# Varying a minibinder against GrpE

The target is GrpE from Pseudonocardiaceae, a heat shock protein that partners the chaperone DnaK.

Target sequence: MTVTGTYARWRAEARQRRQHREFRIEEPLWGKEERERLRELVTQVSTALAAAERQSATAGTGSGLSESDLATAATALWRARKRLDGADDRAARQAGRLLAMSQESLEAAGVAVQDHDGTLYDSGLALEVLVFQDEPGFTAERVVETVRPSVYLADRRIQMGQVIVGCPVAPGNTEDRNARHH

The starting binder has 73 residues in three helices: SLSEEARREMRRAVIRLLAEYRLMSPEEVLEEMIRIVEDAYEASRSEGVSLQQAIDEFAEIAAEYLRRRLARQ

Predicted complex (target, then binder):
């Protein structure tokens, strides 16, 4: 549906770029060696992420039965809603409304999802910052993108949000920001 | 060295890809990585950045993300 539509659009764009390169009578940008290097990187990264996920699940506290499953489901709904947001296809808009109704029902049952996009960042917030990066025009630290939302069950946090934080540009100090926070 | 804008854009794209890769086939992930690298290369063309330098930056960003995930133990 809309997730498939996003991937289909991406693939169509990739195909069109290849065709334009051929018509320009230029040597392809990507050789076999470069593609193989990226393929190996994909394998290494996905393997490492899978291992990190298993470690996290093993070290989990509380009931891994219900709370972990609830957070996973709520996160998946939130991601699906974000993917459908702004879609102008009728089927995608209908699916988006159904997902919104589902999330409202979960909220009524005590499962709340918090998107942190645009929120002023303060180190006292219960958020995991994946990256601090300079953003031109910022006057304060602010969440640029929520990668994983915070999830609450009956006002208790069962999943900590993960975010990318944008920082005001400071002369000569960009690389040290990730080391300074917390 | 990529431009600052290109580096910011690449970092966000890499993190998003690594958060969502389970929804994609291995071929789809590879094509998205190619797109991410190509976008950064084109955005940094005026600085004389090579394609290999853009690939290396992608790898460095991915490695940094993995280090942060593993440090959470």
């Amino acid at each position: 549906m809309t997730v498939t539509g996003t991937y289909a659009r991406w693939r169509a764009e990739a195909r069109q770029r290849r065709q334009h390169r051929e018509f320009r009578i230029e040597e392809p940008l990507w050789g076999k060696e470069e593609r193989e290097r990226l393929r190996e990187l994909v394998t290494q990264v996905s393997t490492a992420l899978a291992a990190a996920e298993r470690q996290s699940a093993t070290a989990g506290t509380g009931s891994g039965l219900s709370e972990s499953d609830l957070a996973t489901a709520a996160t998946a709904l939130w991601r699906a809603r974000k993917r459908l947001d702004g879609a102008d296809d009728r089927a995608a808009r209908q699916a988006g409304r159904l997902l919104a109704m589902s999330q409202e029902s979960l909220e009524a049952a005590g499962v709340a999802v918090q998107d942190h996009d645009g929120t002023l960042y303060d180190s006292g917030l219960a958020l995991e910052v994946l990256v601090f990066q300079d953003e031109p025009g910022f006057t304060a630290e602010r969440v640029v993108e929520t990668v994983r939302p915070s999830v609450y069950l009956a006002d208790r946090r069962i999943q900590m949000g993960q975010v990318i934080v944008g920082c005001p540009v400071a002369p000569g100090n960009t690389e040290d920001r990730n080391a300074r926070h917390h | 060295s990529l431009s600052e804008e290109a580096r910011r854009e690449m970092r966000r794209a890499v993190i998003r890809l690594l958060a969502e890769y389970r929804l994609m086939s291995p071929e789809e992930v590879l094509e998205e990585m190619i797109r991410i690298v190509e976008d950064a290369y084109e955005a940094s063309r005026s600085e004389g950045v090579s394609l290999q330098q853009a690939i290396d930056e992608f790898a460095e960003i991915a490695a940094e993300y993995l280090r942060r995930r593993l440090a959470r133990q």

The site on GrpE includes a helical stretch bearing Leu38, Leu41, Val42 and Leu49, a loop bearing Trp30, and strands bearing Val131, Glu145 and Ile164. Every structure and binding outcome here is computed rather than measured. Each step makes one or two replacements in the working design, the best binder so far, and is judged against it.

## Step 1: What do alanine 62 to valine and alanine 63 to phenylalanine do?

Prediction: The pair is expected to improve binding and enters the working design. Ala63 has no stable partner, whereas Phe63 reaches the target's Val3, Thr6, Tyr7, Leu41 and Gln44. Position 62 only grazes target Val45 either way. Extra buried surface may help, but neither replacement can be credited alone.

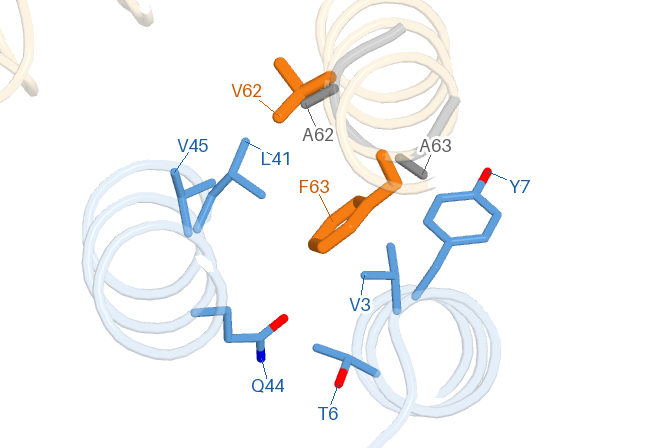
Alanine 62 to valine and alanine 63 to phenylalanine near target Tyr7, Leu41 and Val45, with old side chains gray, new ones orange and target residues blue. The close-ups each come from a single predicted structure, whose polar contacts are dashed; the text goes by what most predictions agree on, which may be fewer bonds.

## Step 2: What about phenylalanine 63 to lysine and arginine 68 to glutamate?

Prediction: The variant scores about level, so the working design stays. Lys63 keeps only target Leu41, and Glu68 gives up arginine's contacts with target Asn178 and His182. The lost contacts seem dispensable, although gains elsewhere could offset them.

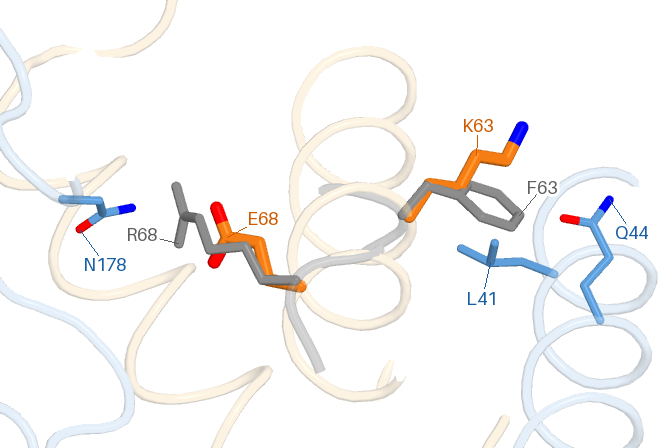
Phenylalanine 63 to lysine and arginine 68 to glutamate, with target Leu41, Gln44 and Asn178.

## Step 3: How do tyrosine 21 to leucine and phenylalanine 63 to isoleucine fare?

Prediction: This is a poorer predicted binder. Tyr21 rests against target Leu49, which the shorter leucine only brushes, and Ile63 holds none of phenylalanine's contacts. Both replacements remain hydrophobic, so lost reach or altered shape may be responsible.

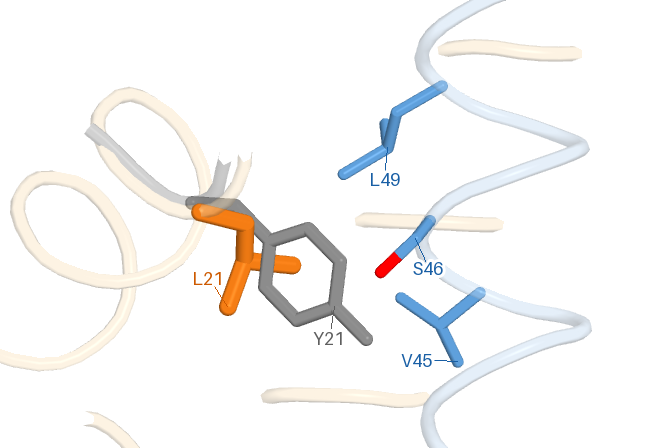
Tyrosine 21 to leucine beside target Val45, Ser46 and Leu49.

## Step 4: What follows from tyrosine 21 to glutamine and isoleucine 34 to tryptophan?

Prediction: Together they are predicted to impair binding. Gln21 loses target Leu49. Trp34 still meets target Trp30, but the binder's Val37 loses its packing there and Glu38 its hydrogen bond, suggesting that the bulky ring disturbs its neighbors.

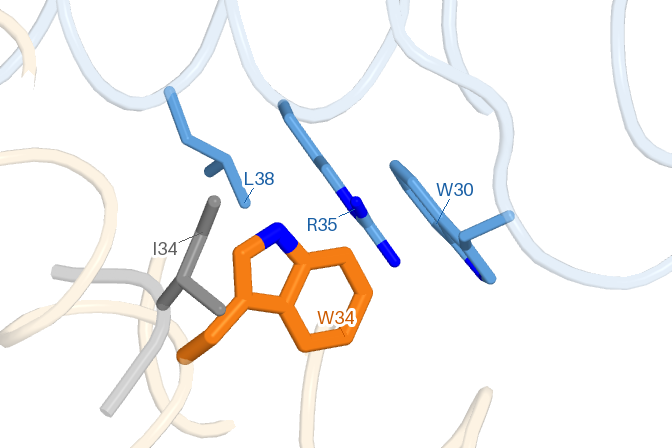
Isoleucine 34 to tryptophan near target Trp30, Arg35 and Leu38.

## Step 5: Do arginine 11 to serine and tyrosine 21 to histidine help?

Prediction: Modelled binding hardly changes, and neither is kept. Ser11 gives up packing against target Val131 and a hydrogen bond to target Gln133, but the binder's Arg8 and Arg12 pick up bonds to that glutamine. His21 retains target Leu49, so another flat ring may serve there.

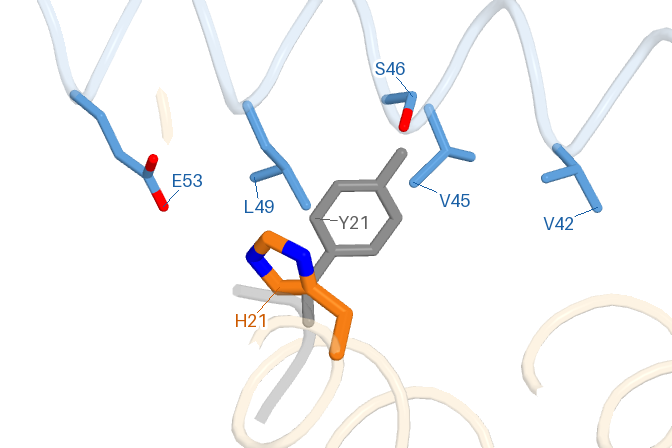
Tyrosine 21 to histidine near target Val45, Leu49 and Glu53.

## Step 6: What does isoleucine 15 to glutamate do?

Prediction: It is expected to diminish binding sharply. Ile15 nestles against Val131, Val147 and Ile164 on the target's strands. The variant cannot be placed reliably, so its contacts are unknown, but a likely cause is the cost of stripping water from a charge to bury it among nonpolar groups.

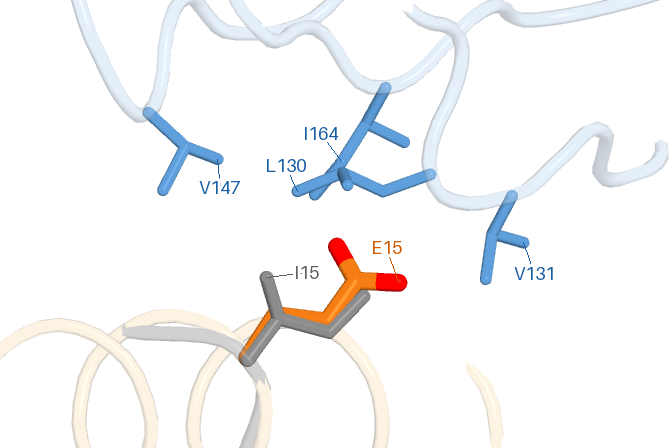
Isoleucine 15 to glutamate, overlaid on the earlier pose, with target Val131, Val147 and Ile164.

## Step 7: How does leucine 30 to aspartate fare?

Prediction: It scores far below the working design. Leu30, in the second helix, lies against target Leu38 and Arg39, while the aspartate variant yields no trustworthy arrangement. Even beside a positive arginine, nonpolar packing appears more useful than a short acid.

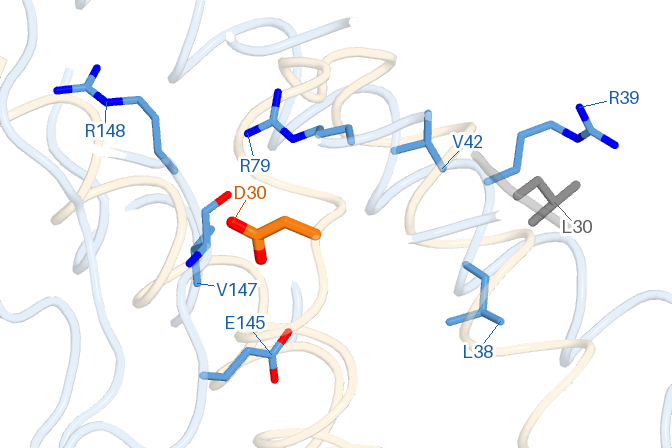
Leucine 30 to aspartate, overlaid on the earlier pose, with target Leu38, Arg39 and Val42.

## Step 8: What about arginine 16 to glycine and glutamate 60 to tyrosine?

Prediction: The result is a much poorer predicted binder. Gly16 loses arginine's salt bridge to target Glu145, and Tyr60 loses glutamate's contact with target Tyr7. Glycine also tends to destabilize helices, though the two replacements' effects cannot be separated.

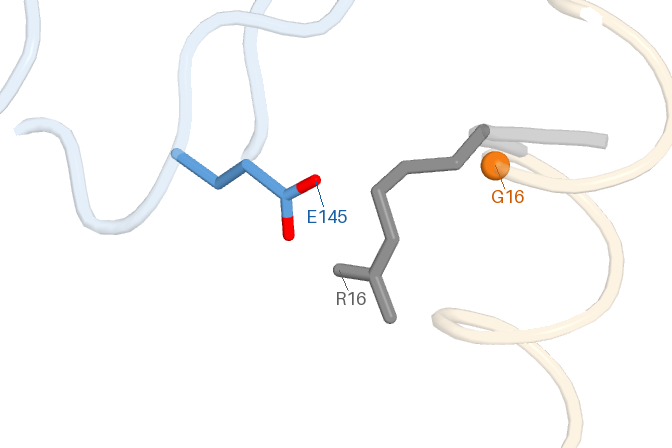
Arginine 16 to glycine beside target Glu145.

## Step 9: Does arginine 11 to glutamine help?

Prediction: It is expected to boost binding, and Gln11 joins the working design. Like arginine, it touches target Val131 and hydrogen bonds to target Gln133. Nearby, the binder's Arg8 gains a backbone hydrogen bond to Gln133, and Arg12 gains target Val144 while losing its bridge to Glu145. A shorter, neutral side chain may let these arginines settle better.

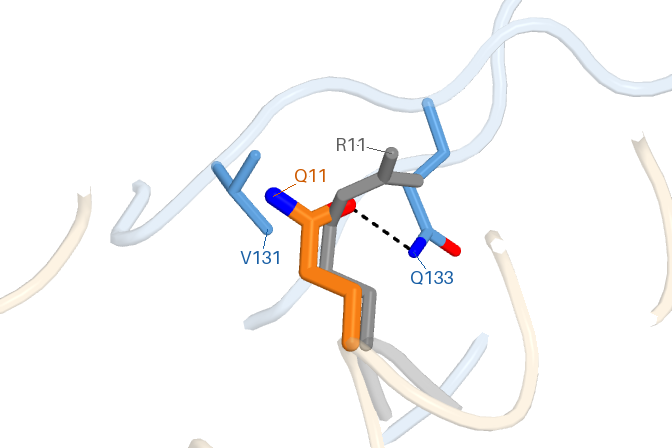
Arginine 11 to glutamine beside target Val131 and Gln133.

## Step 10: What do arginine 12 to phenylalanine and phenylalanine 63 to tyrosine do?

Prediction: They are predicted to impair binding severely. Arg12 bonds to target Gln133 and Glu135 and lies against Val144 and Ile164; Phe12 merely touches Gln133. Tyr63 adds a hydrogen bond to target Gln44, but the binder shifts and its Arg8 and Gln11 lose polar contacts. Disruption of that network plausibly contributes.

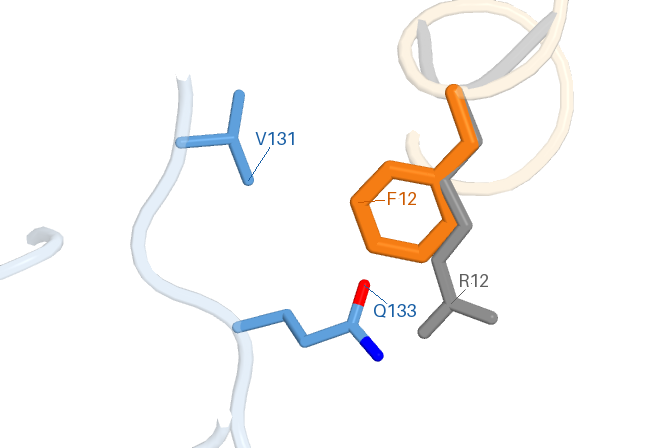
Arginine 12 to phenylalanine, with the old binder overlaid on the new pose, near target Val131 and Gln133.

## Step 11: How do methionine 33 to leucine and phenylalanine 63 to valine fare?

Prediction: This pair scores far below the working design. Met33 reaches target Leu41 and Val42, whereas neither Leu33 nor Val63 keeps a lasting contact, and the binder moves. Methionine's long, flexible chain may fit where branched leucine cannot, although position 63 could share the blame.

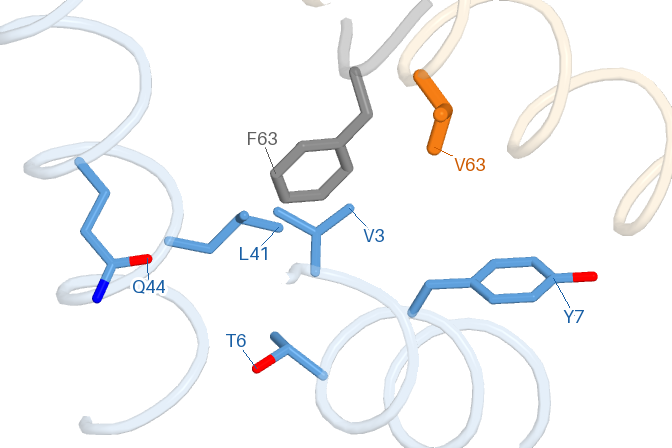
Phenylalanine 63 to valine near target Tyr7, Leu41 and Gln44.

## Step 12: What follows from leucine 18 to asparagine?

Prediction: The replacement is expected to diminish binding. Leu18 contacts target Leu49, while Asn18 finds no regular partner. A small polar amide probably suits this hydrophobic helix face less well.

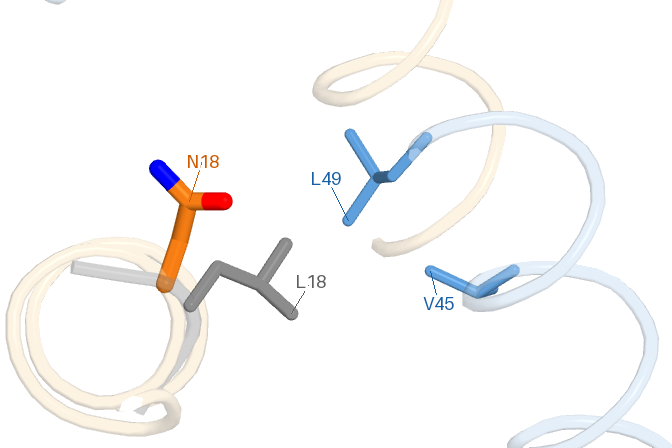
Leucine 18 to asparagine beside target Val45 and Leu49.

## Step 13: What about phenylalanine 63 to lysine and tyrosine 65 to glutamine?

Prediction: This is a better predicted binder, and both replacements are carried forward. Lys63 trades phenylalanine's broad packing for glancing contact with target Leu41 and Gln44, and Gln65 loses tyrosine's faint touch on target Leu130. Those changes do not explain the gain. It may be indirect, as the binder's Leu18, Ala59 and Leu66 gain target Val45, Leu41 and Ala48, respectively.

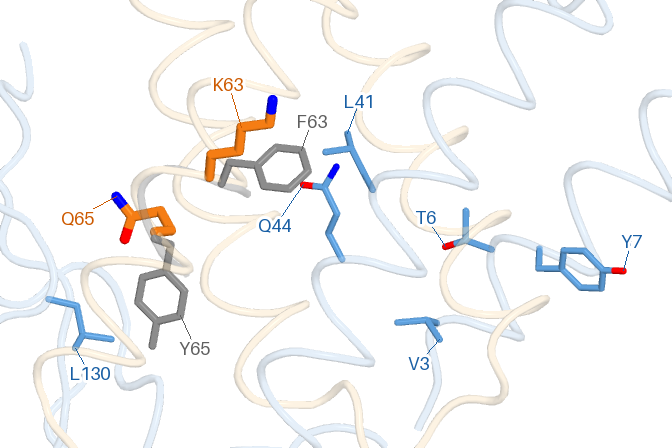
Phenylalanine 63 to lysine and tyrosine 65 to glutamine, with target Leu41, Gln44 and Leu130.

## Step 14: Do isoleucine 15 to phenylalanine and phenylalanine 58 to tryptophan help?

Prediction: They are expected to impair binding greatly. Ile15 fits against target Val131, Val147 and Ile164, and Phe58 against target Leu38 and Leu41. With both enlarged, no dependable complex emerges, perhaps because one or both sites lack room.

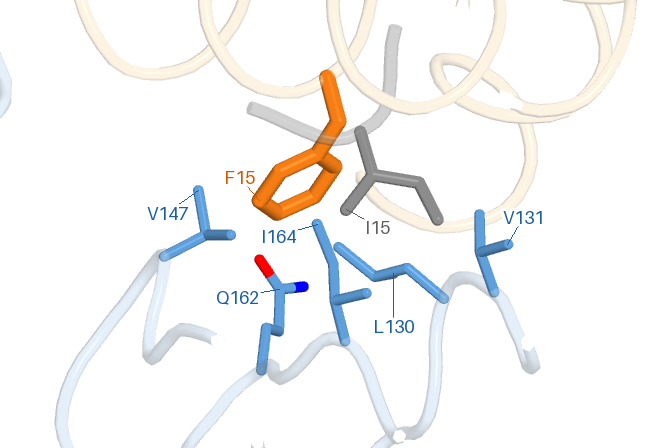
Isoleucine 15 to phenylalanine, overlaid on the earlier pose, with target Val131, Val147 and Ile164.

## Step 15: What does glutamate 27 to phenylalanine do?

Prediction: Computed binding is essentially unchanged, so Glu27 stays. It forms salt bridges with target Arg35 and Arg39, while Phe27 engages neither. Such bridges may add little where water competes for the charges.

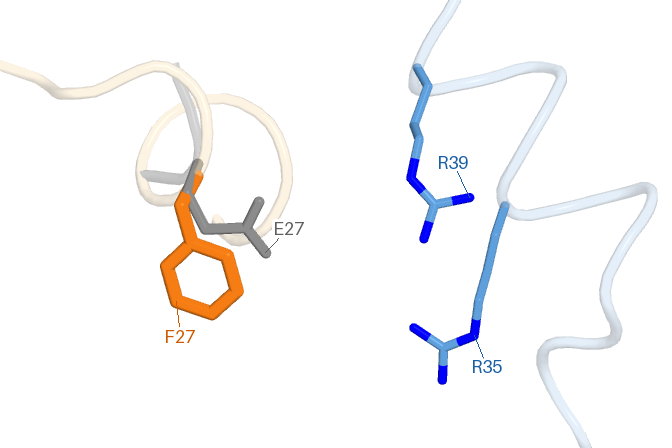
Glutamate 27 to phenylalanine beside target Arg35 and Arg39.

## Step 16: How does arginine 22 to glutamate fare?

Prediction: It scores on a par with the working design and is not adopted. Arg22 pairs with target Glu53, whereas Glu22 has no persistent contact. That even a charge reversal is tolerated suggests this bridge matters little.

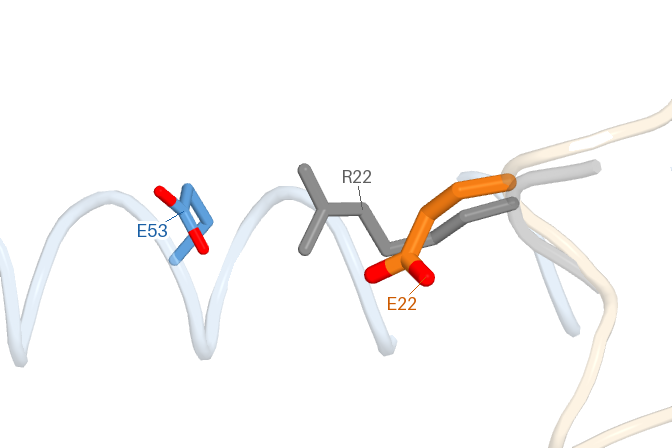
Arginine 22 to glutamate beside target Glu53.

## The final design and what GrpE wants

The best design overall comes from step 13: SLSEEARREMQRAVIRLLAEYRLMSPEEVLEEMIRIVEDAYEASRSEGVSLQQAIDEFAEIVKEQLRRRLARQ

It is a far better predicted binder than the start, and its modelled interface is confident. It carries arginine 11 to glutamine, alanine 62 to valine, alanine 63 to lysine and tyrosine 65 to glutamine.

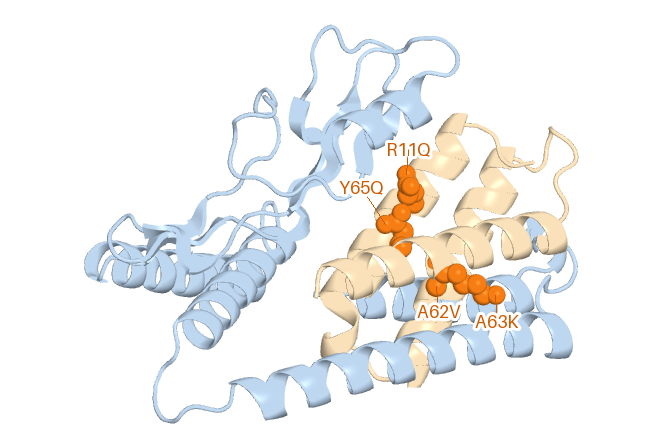
The final complex, with the target pale blue, the binder pale orange and side chains that differ from the start as orange spheres.

The predictions favor hydrophobic side chains at binder positions 15, 18 and 30: isoleucine against the target's strands and leucines against its helix. Paired replacements suggest, less firmly, keeping Met33, Ile34, Phe58 and a ring at position 21.

Facing the target's Gln133, Glu135 and Glu145, they favor polar partners: glutamine at binder position 11 and probably arginines at 12 and 16. Position 63 need not be aromatic, since lysine does well alongside Gln65, and the salt bridges from positions 22 and 27 each appear optional.

They argue against acids at 15 or 30 and asparagine at 18, and more tentatively against glycine at 16 or extra bulk at 15, 34 and 58.